Mutations in a minibinder against an Hpt domain-containing protein

The target was an Hpt domain-containing protein from Desulfocapsaceae.

Target sequence: MATAEWNTGCMAIPKEERIEQIQEYLVEKFHLPREQISEMLPNFIGALVSHMDKLDVAFRSGDLIALGRAGHTMKGALLNLGINDCVDIAFELEQKGKAMDTTTDYSALLGELRERLGGLIR

Starting binder: SMAEIREELRRGLRLLVAILLGDSEEAFRELGRDYVEWLAKRKGVDVDELLRYFDEEFDEIVEEYRRSQ

Modelled complex:
């Protein structure tokens, strides 16, 4: 697939650039003042960290249904924050987990998701 | 108007619940109250009145989100 580079070589976006993208998206999409979004932003980052941790816990537990549900939660947060380059990964985690697919390399998907979020979550 | 402020509040709360609830209901409640206080002060309206509105609407906002999942 000619576009697979986003899956294997997408460079992590610098934290400050990612934050500006999120703020711009939220102002446009939710019609919220930028000042308001800036106040909420540390909480949004904390939630992404928490969702990432829940994905890890579900993966380590071997509970694919739980992993799929955690993928759904992460996908929703990513969509609402406009972090579109990560949405496909979360969606795959959701779909494959809920389908109890044992052939999917979940560890690789989780690693790629964490890599793309990069400095935003650490 | 208070009606417009309440509508803006609900838009922000729907964003917060979508981002936060997968972690914990308590996280959404605590941060939601902080957001309400901020908004009330920014709009120059009674903080306690807007907090009462949030407290009254809390369960419905959470349930609305959970039904949409």
């Amino acid at each position: 697939m000619a576009t697979a580079e986003w899956n294997t070589g997408c460079m992590a976006i610098p934290k400050e650039e990612r934050i500006e993208q999120i703020q711009e998206y939220l102002v446009e999409k939710f019609h919220l003042p930028r000042e308001q979004i800036s106040e909420m932003l540390p909480n949004f980052i904390g939630a992404l960290v928490s969702h990432m941790d829940k994905l890890d816990v579900a993966f380590r537990s071997g509970d694919l249904i739980a992993l799929g549900r955690a993928g759904h939660t992460m996908k929703g947060a990513l969509l609402n924050l406009g972090i579109n380059d990560c949405v496909d990964i979360a969606f795959e985690l959701e779909q494959k987990g809920k389908a109890m697919d044992t052939t999917t390399d979940y560890s690789a998907l989780l690693g790629e998701l964490r890599e793309r979020l990069g400095g935003l979550i650490r | 108007s208070m009606a417009e402020i309440r509508e803006e509040l609900r838009r922000g709360l729907r964003l917060l619940v979508a981002i936060l609830l997968g972690d914990s209901e308590e996280a959404f409640r605590e941060l939601g109250r902080d957001y309400v206080e901020w908004l009330a002060k920014r709009k120059g309206v009674d903080v306690d009145e807007l907090l009462r509105y949030f407290d009254e609407e809390f369960d419905e906002i959470v349930e609305e989100y959970r039904r949409s999942q």

All structures and binding outcomes described here were computed, and none was tested by experiment.

The first candidate carried four mutations in the binder: L15→Y, A18→G, L20→Q and L31→Y. In the starting design, L15 lay against the target's L26, F30 and F44, A18 against N80, and L31 against N43, while L20 grazed N43, A47 and H51. The candidate ranked far worse, and no reliable complex emerged. Polar groups on a hydrophobic face may have contributed, but no single mutation could be blamed.

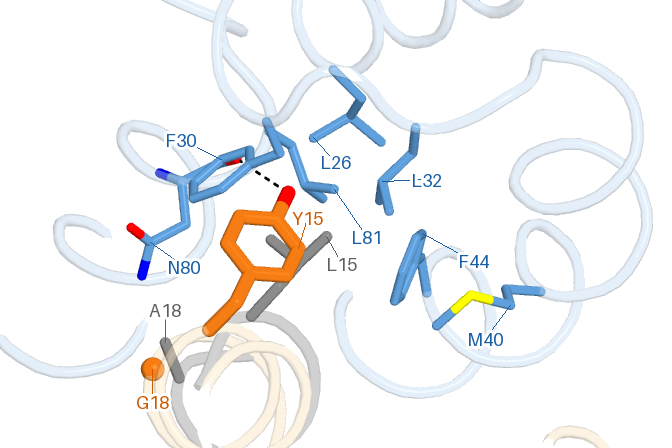
L15→Y and A18→G near the target's L26, F30, F44 and N80, with old side chains gray, new ones orange and target residues blue. Dashes in these pictures mark polar contacts in a single prediction; some don't hold up in repeat predictions, and the text doesn't count them.

L16→I altered a first-helix leucine that rested on the target's M40 and F44. This candidate was expected to be a stronger binder and became the parent, the design on which further mutations were made. Isoleucine kept both partners, although the binder's E8 and Y35 lost hydrogen bonds to Q36. A side chain branched near the backbone may have fitted this nonpolar surface better.

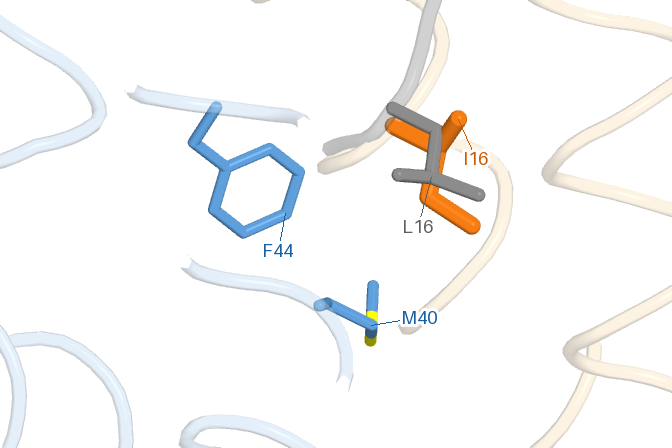
L16→I with the target's M40 and F44.

L39→V shortened a second-helix residue that had no consistent contact with the target. The candidate ranked far better and replaced the parent. Valine only brushed the target's Q36, so direct contacts did not explain the gain; the smaller residue perhaps let the binder's helices settle differently.

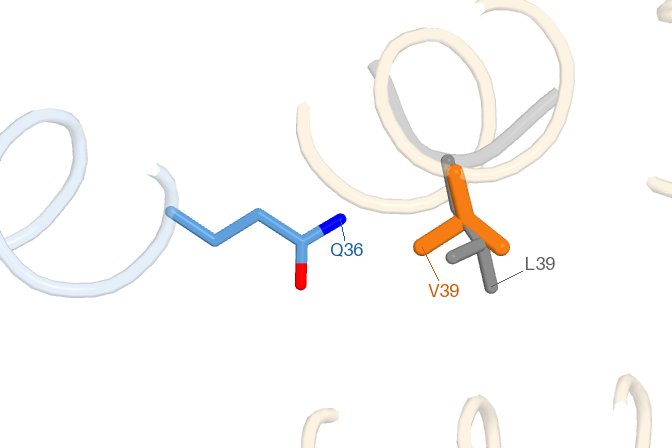
L39→V with the target's Q36.

Y65→T replaced a third-helix tyrosine that made no lasting contact with the target. Predicted affinity was essentially unchanged, and the parent was kept. Threonine also stayed clear of the target, suggesting that the ring mattered little to recognition.

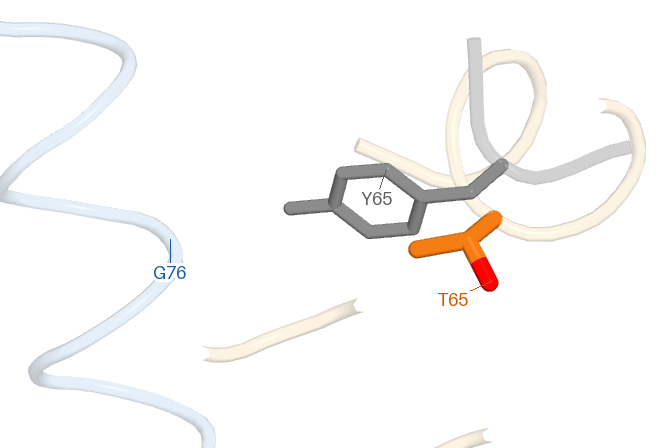
Y65→T with the target's G76.

Y35→L exchanged a second-helix tyrosine that lay across the target's Q36 and M40. The mutation was expected to reduce affinity and was dropped. Leucine held Q36 but lost M40, probably because it lacked the reach and flat face of the ring.

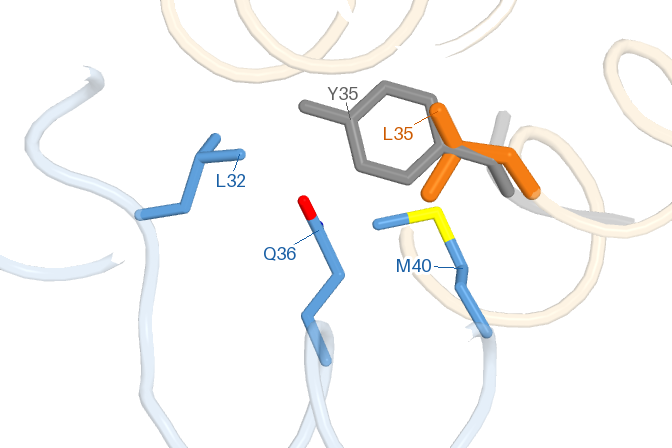
Y35→L with the target's L32, Q36 and M40.

E8→A trimmed a first-helix glutamate that only skimmed the target's L32, P33 and Q36. The candidate was expected to be a much weaker binder and was rejected. Alanine had no stable partner, and the binder's L20 and R42 came away from F44 and P33, respectively. Glutamate had hydrogen-bonded to Q36 in the starting design, so its length and polarity may have mattered more than its light contacts implied.

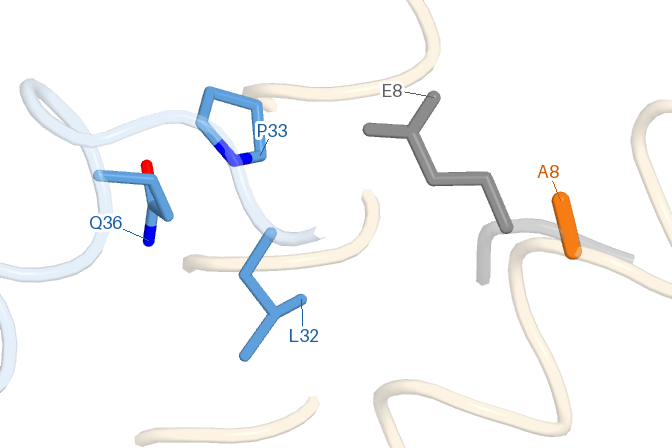
E8→A with the target's L32, P33 and Q36.

The next candidate combined I16→L, L20→F, D23→F and V39→A. In the parent, I16 touched the target's M40, L20 covered F44 and A47, and V39 brushed Q36; the loop residue D23 hydrogen-bonded to S50 and made a backbone hydrogen bond with K54. The combination ranked far worse and gave no credible bound structure. The new rings may have crowded the interface, though the set also undid one favorable mutation and overwrote another.

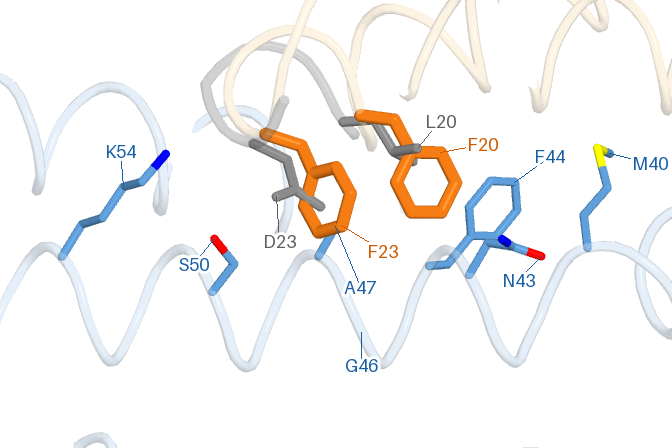
D23→F and L20→F, laid onto the parent's pose, near the target's F44, A47, S50 and K54.

Y35→T put a small polar residue in place of the ring spanning the target's Q36 and M40. It was expected to reduce affinity sharply, and the parent stood. Threonine scarcely reached either residue, which suggested that a hydroxyl could not substitute for the ring that carried it.

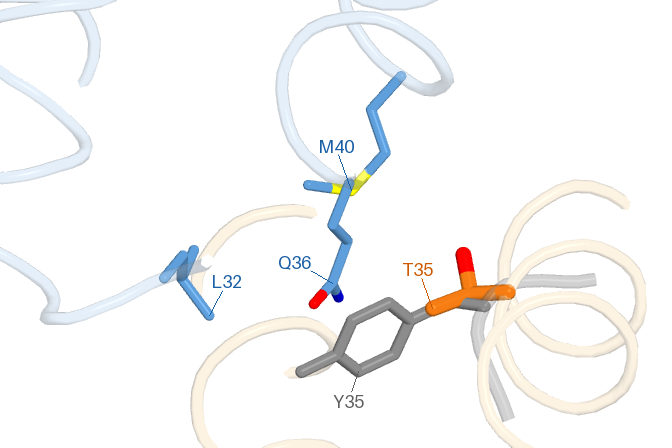
Y35→T with the target's L32, Q36 and M40.

Y35→P changed the same tyrosine, with its contacts to the target's Q36 and M40. This candidate ranked far worse than the parent, and its placement on the target was uncertain. Proline lacks a backbone amide hydrogen, so it probably disturbed the second helix as well as removing the ring.

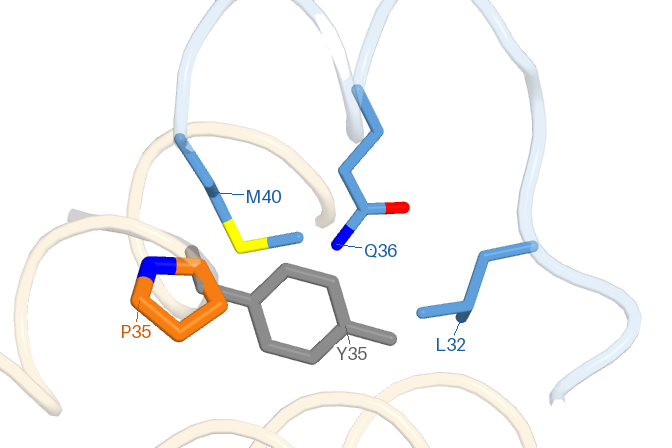
Y35→P with the target's L32, Q36 and M40.

I19→F, W38→L, R42→Q and Q69→L were made together. I19 had nestled against the target's F44 and L81, with a backbone hydrogen bond to H51, and W38 had rested on Q36 and E39. R42 had touched P33 and hydrogen-bonded to Q36, and the terminal Q69 had hydrogen-bonded to H72. The candidate was expected to be a weaker binder and was set aside. F19 reached further, to A47, A77 and N80, and L38 and Q42 still engaged Q36, but the bonds to H51 and H72 disappeared. Broader packing may not have repaid those losses, though the individual effects could not be separated.

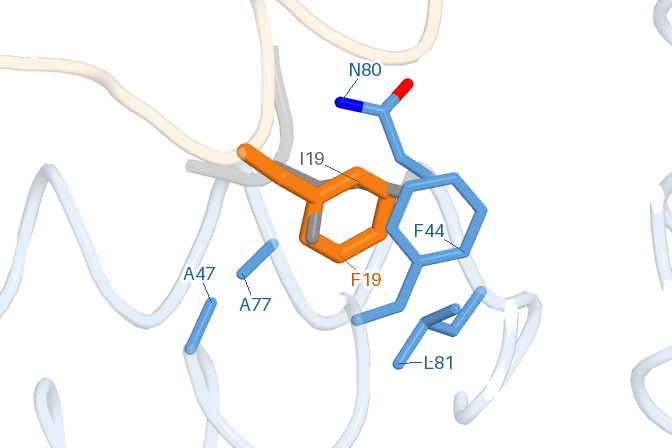
I19→F with the target's F44, A47, A77, N80 and L81.

Another candidate joined I19→L, D23→E, D34→Y and V39→Y. The parent's I19 engaged the target's F44, L81 and H51, D23 bonded to S50 and K54, V39 grazed Q36, and D34 had no regular partner. The set ranked far worse, yielding no dependable complex, and was discarded. A large ring at position 39, where shrinking had helped, was one plausible cause.

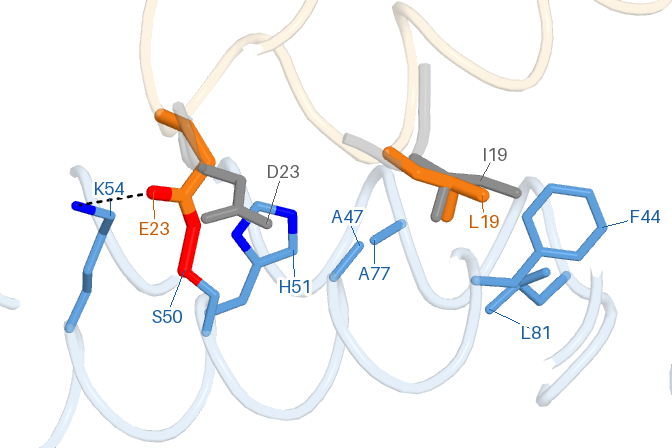
I19→L and D23→E near the target's F44, S50, H51, K54 and L81.

E8→N, L15→I, A18→G and Y65→H came next. E8 had skimmed the target's L32, P33 and Q36, L15 had sat among L26, F30 and F44, A18 had met N80, and Y65 had lain outside the interface. Together they were expected to reduce affinity greatly, so the parent remained. I15 shifted to K29 and F30, leaving L26 and F44, while N8 and H65 found no steady partner and G18 made only glancing contacts. Poorer filling of the hydrophobic patch was a possible reason, as was glycine's tendency to loosen a helix.

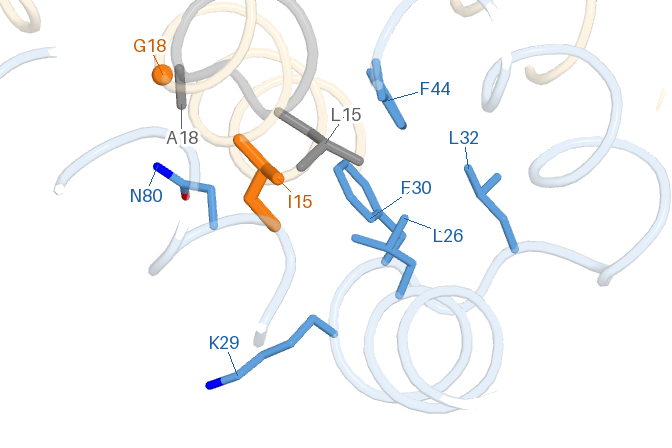
L15→I and A18→G near the target's L26, K29, F30, F44 and N80.

I16→V removed one carbon from the binder residue resting on the target's M40. The candidate ranked about level with the parent and was not adopted. Valine met M40 and F44 only lightly, while the binder's E8 regained its hydrogen bond to Q36. Since valine shares isoleucine's branching, shape may have counted for more than size here.

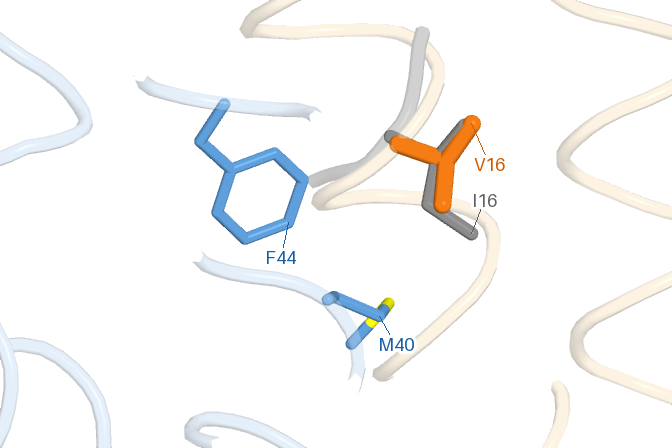
I16→V with the target's M40 and F44.

A18→Q lengthened the first-helix alanine facing the target's N80. The candidate was expected to be a far weaker binder and went no further. Glutamine still lay against N80 but gained no hydrogen bond, so a polar group may have been confined in a space better suited to a methyl.

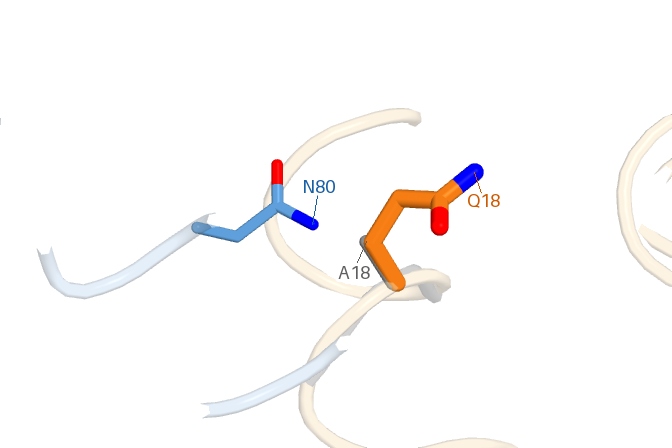
A18→Q with the target's N80.

L31→T replaced a second-helix leucine lying on the target's M40 and N43. It was expected to enhance affinity and was carried into a new parent. Threonine kept only N43, but the binder's E8 engaged P33 and Q36, and I16 returned to F44. A small polar residue plausibly suited the neighboring asparagine and let the first helix seat better.

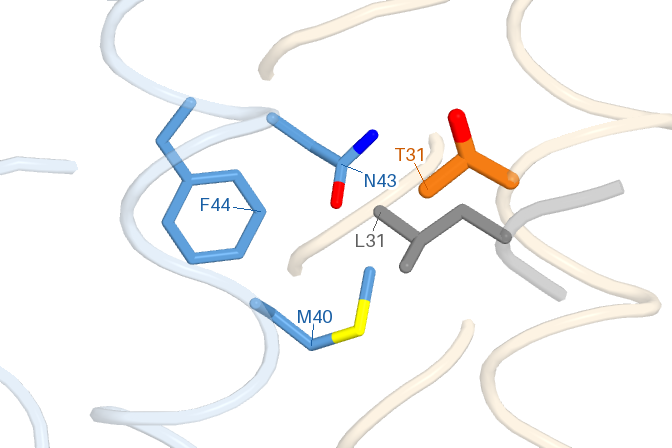
L31→T with the target's M40, N43 and F44.

A18→E placed a negative charge where alanine met the target's N80. The candidate ranked far worse and was not retained. Glutamate stayed against N80, and although new hydrogen bonds formed elsewhere, the binder's E8 lost P33 and Q36, and R11 lost its bond to the backbone of F30. As with glutamine, the site seemed to have little tolerance for a long polar side chain.

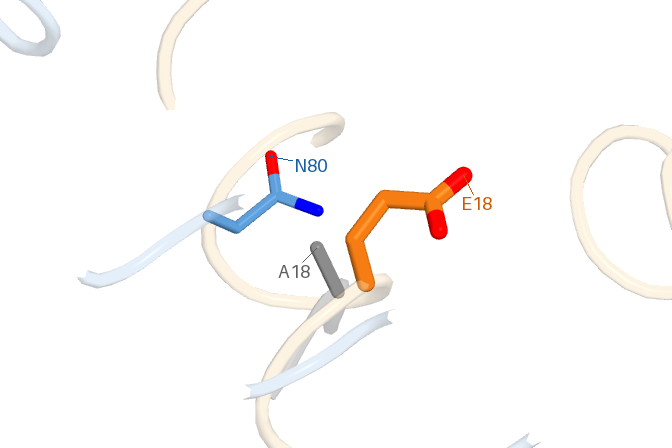
A18→E with the target's N80.

D23→P, W38→F, K41→R and F58→Y were introduced together. D23 had hydrogen-bonded to the target's S50 and held K54 by a salt bridge and a backbone hydrogen bond. W38 had lain along E35, Q36 and E39, hydrogen-bonding to E39, while K41 and F58 had no persistent target contacts. The candidate was expected to be a stronger binder, and all four mutations were kept. P23 rested against S50, H51 and K54, F38 preserved the tryptophan's packing, and R41 and Y58 remained off the interface. The binder's T31 gained a hydrogen bond to N43, while A18 left N80. Proline may have stiffened the loop enough to offset the lost polar bonds, but no mutation was tested alone.

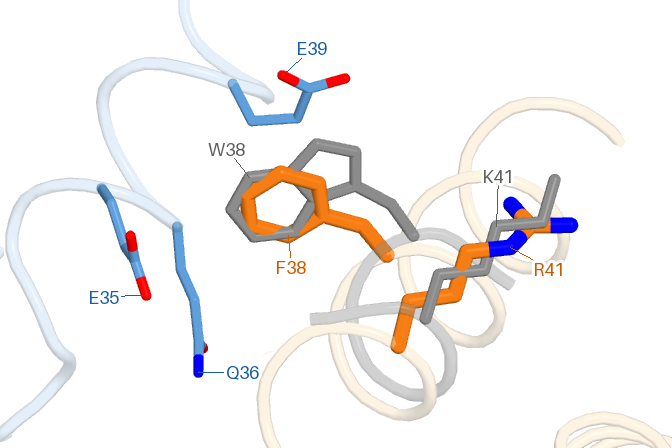
W38→F and K41→R, with the target's E35, Q36 and E39.

That candidate was the best overall and ranked far better than the start, with a confidently predicted interface. It carried L16→I, D23→P, L31→T, W38→F, L39→V, K41→R and F58→Y.

Final binder: SMAEIREELRRGLRLIVAILLGPSEEAFRETGRDYVEFVARRKGVDVDELLRYFDEEYDEIVEEYRRSQ

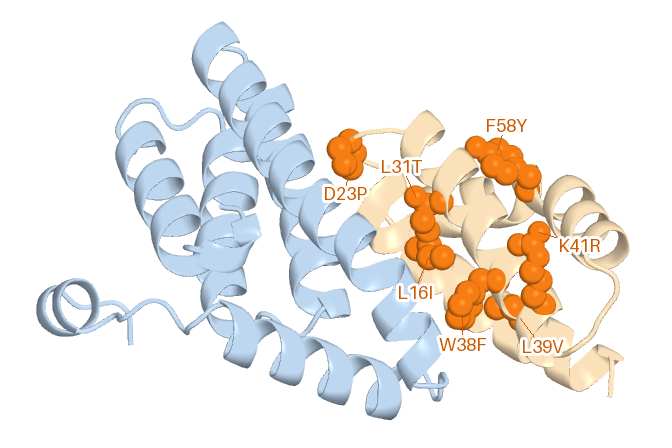
The final complex, with the target pale blue, the binder pale orange and side chains that differ from the start as orange spheres.

The predictions favored a first helix presenting aliphatic side chains around the target's F44. The binder's L15 also reached L26 and F30, I16 reached M40, I19 reached A77 and L81, and L20 reached A47; valine served about equally well at 16. On the second helix, they favored tyrosine at 35 over the target's Q36 and M40, threonine at 31 beside N43, and compact valine at 39. Phenylalanine at 38 and proline at 23 had support only as part of a group. Polar binder residues secured the edges: E8 bonded to Q36, R11 to the backbone of F30 and H31, R42 to E35, and Q69 to H72.

The clearest things to avoid, according to the predictions, were long polar replacements for the binder's A18, loss of the ring at 35, and trimming E8 to alanine. Smaller side chains at 31 and 39 were preferred to leucine, and additional contacts did not by themselves raise predicted affinity.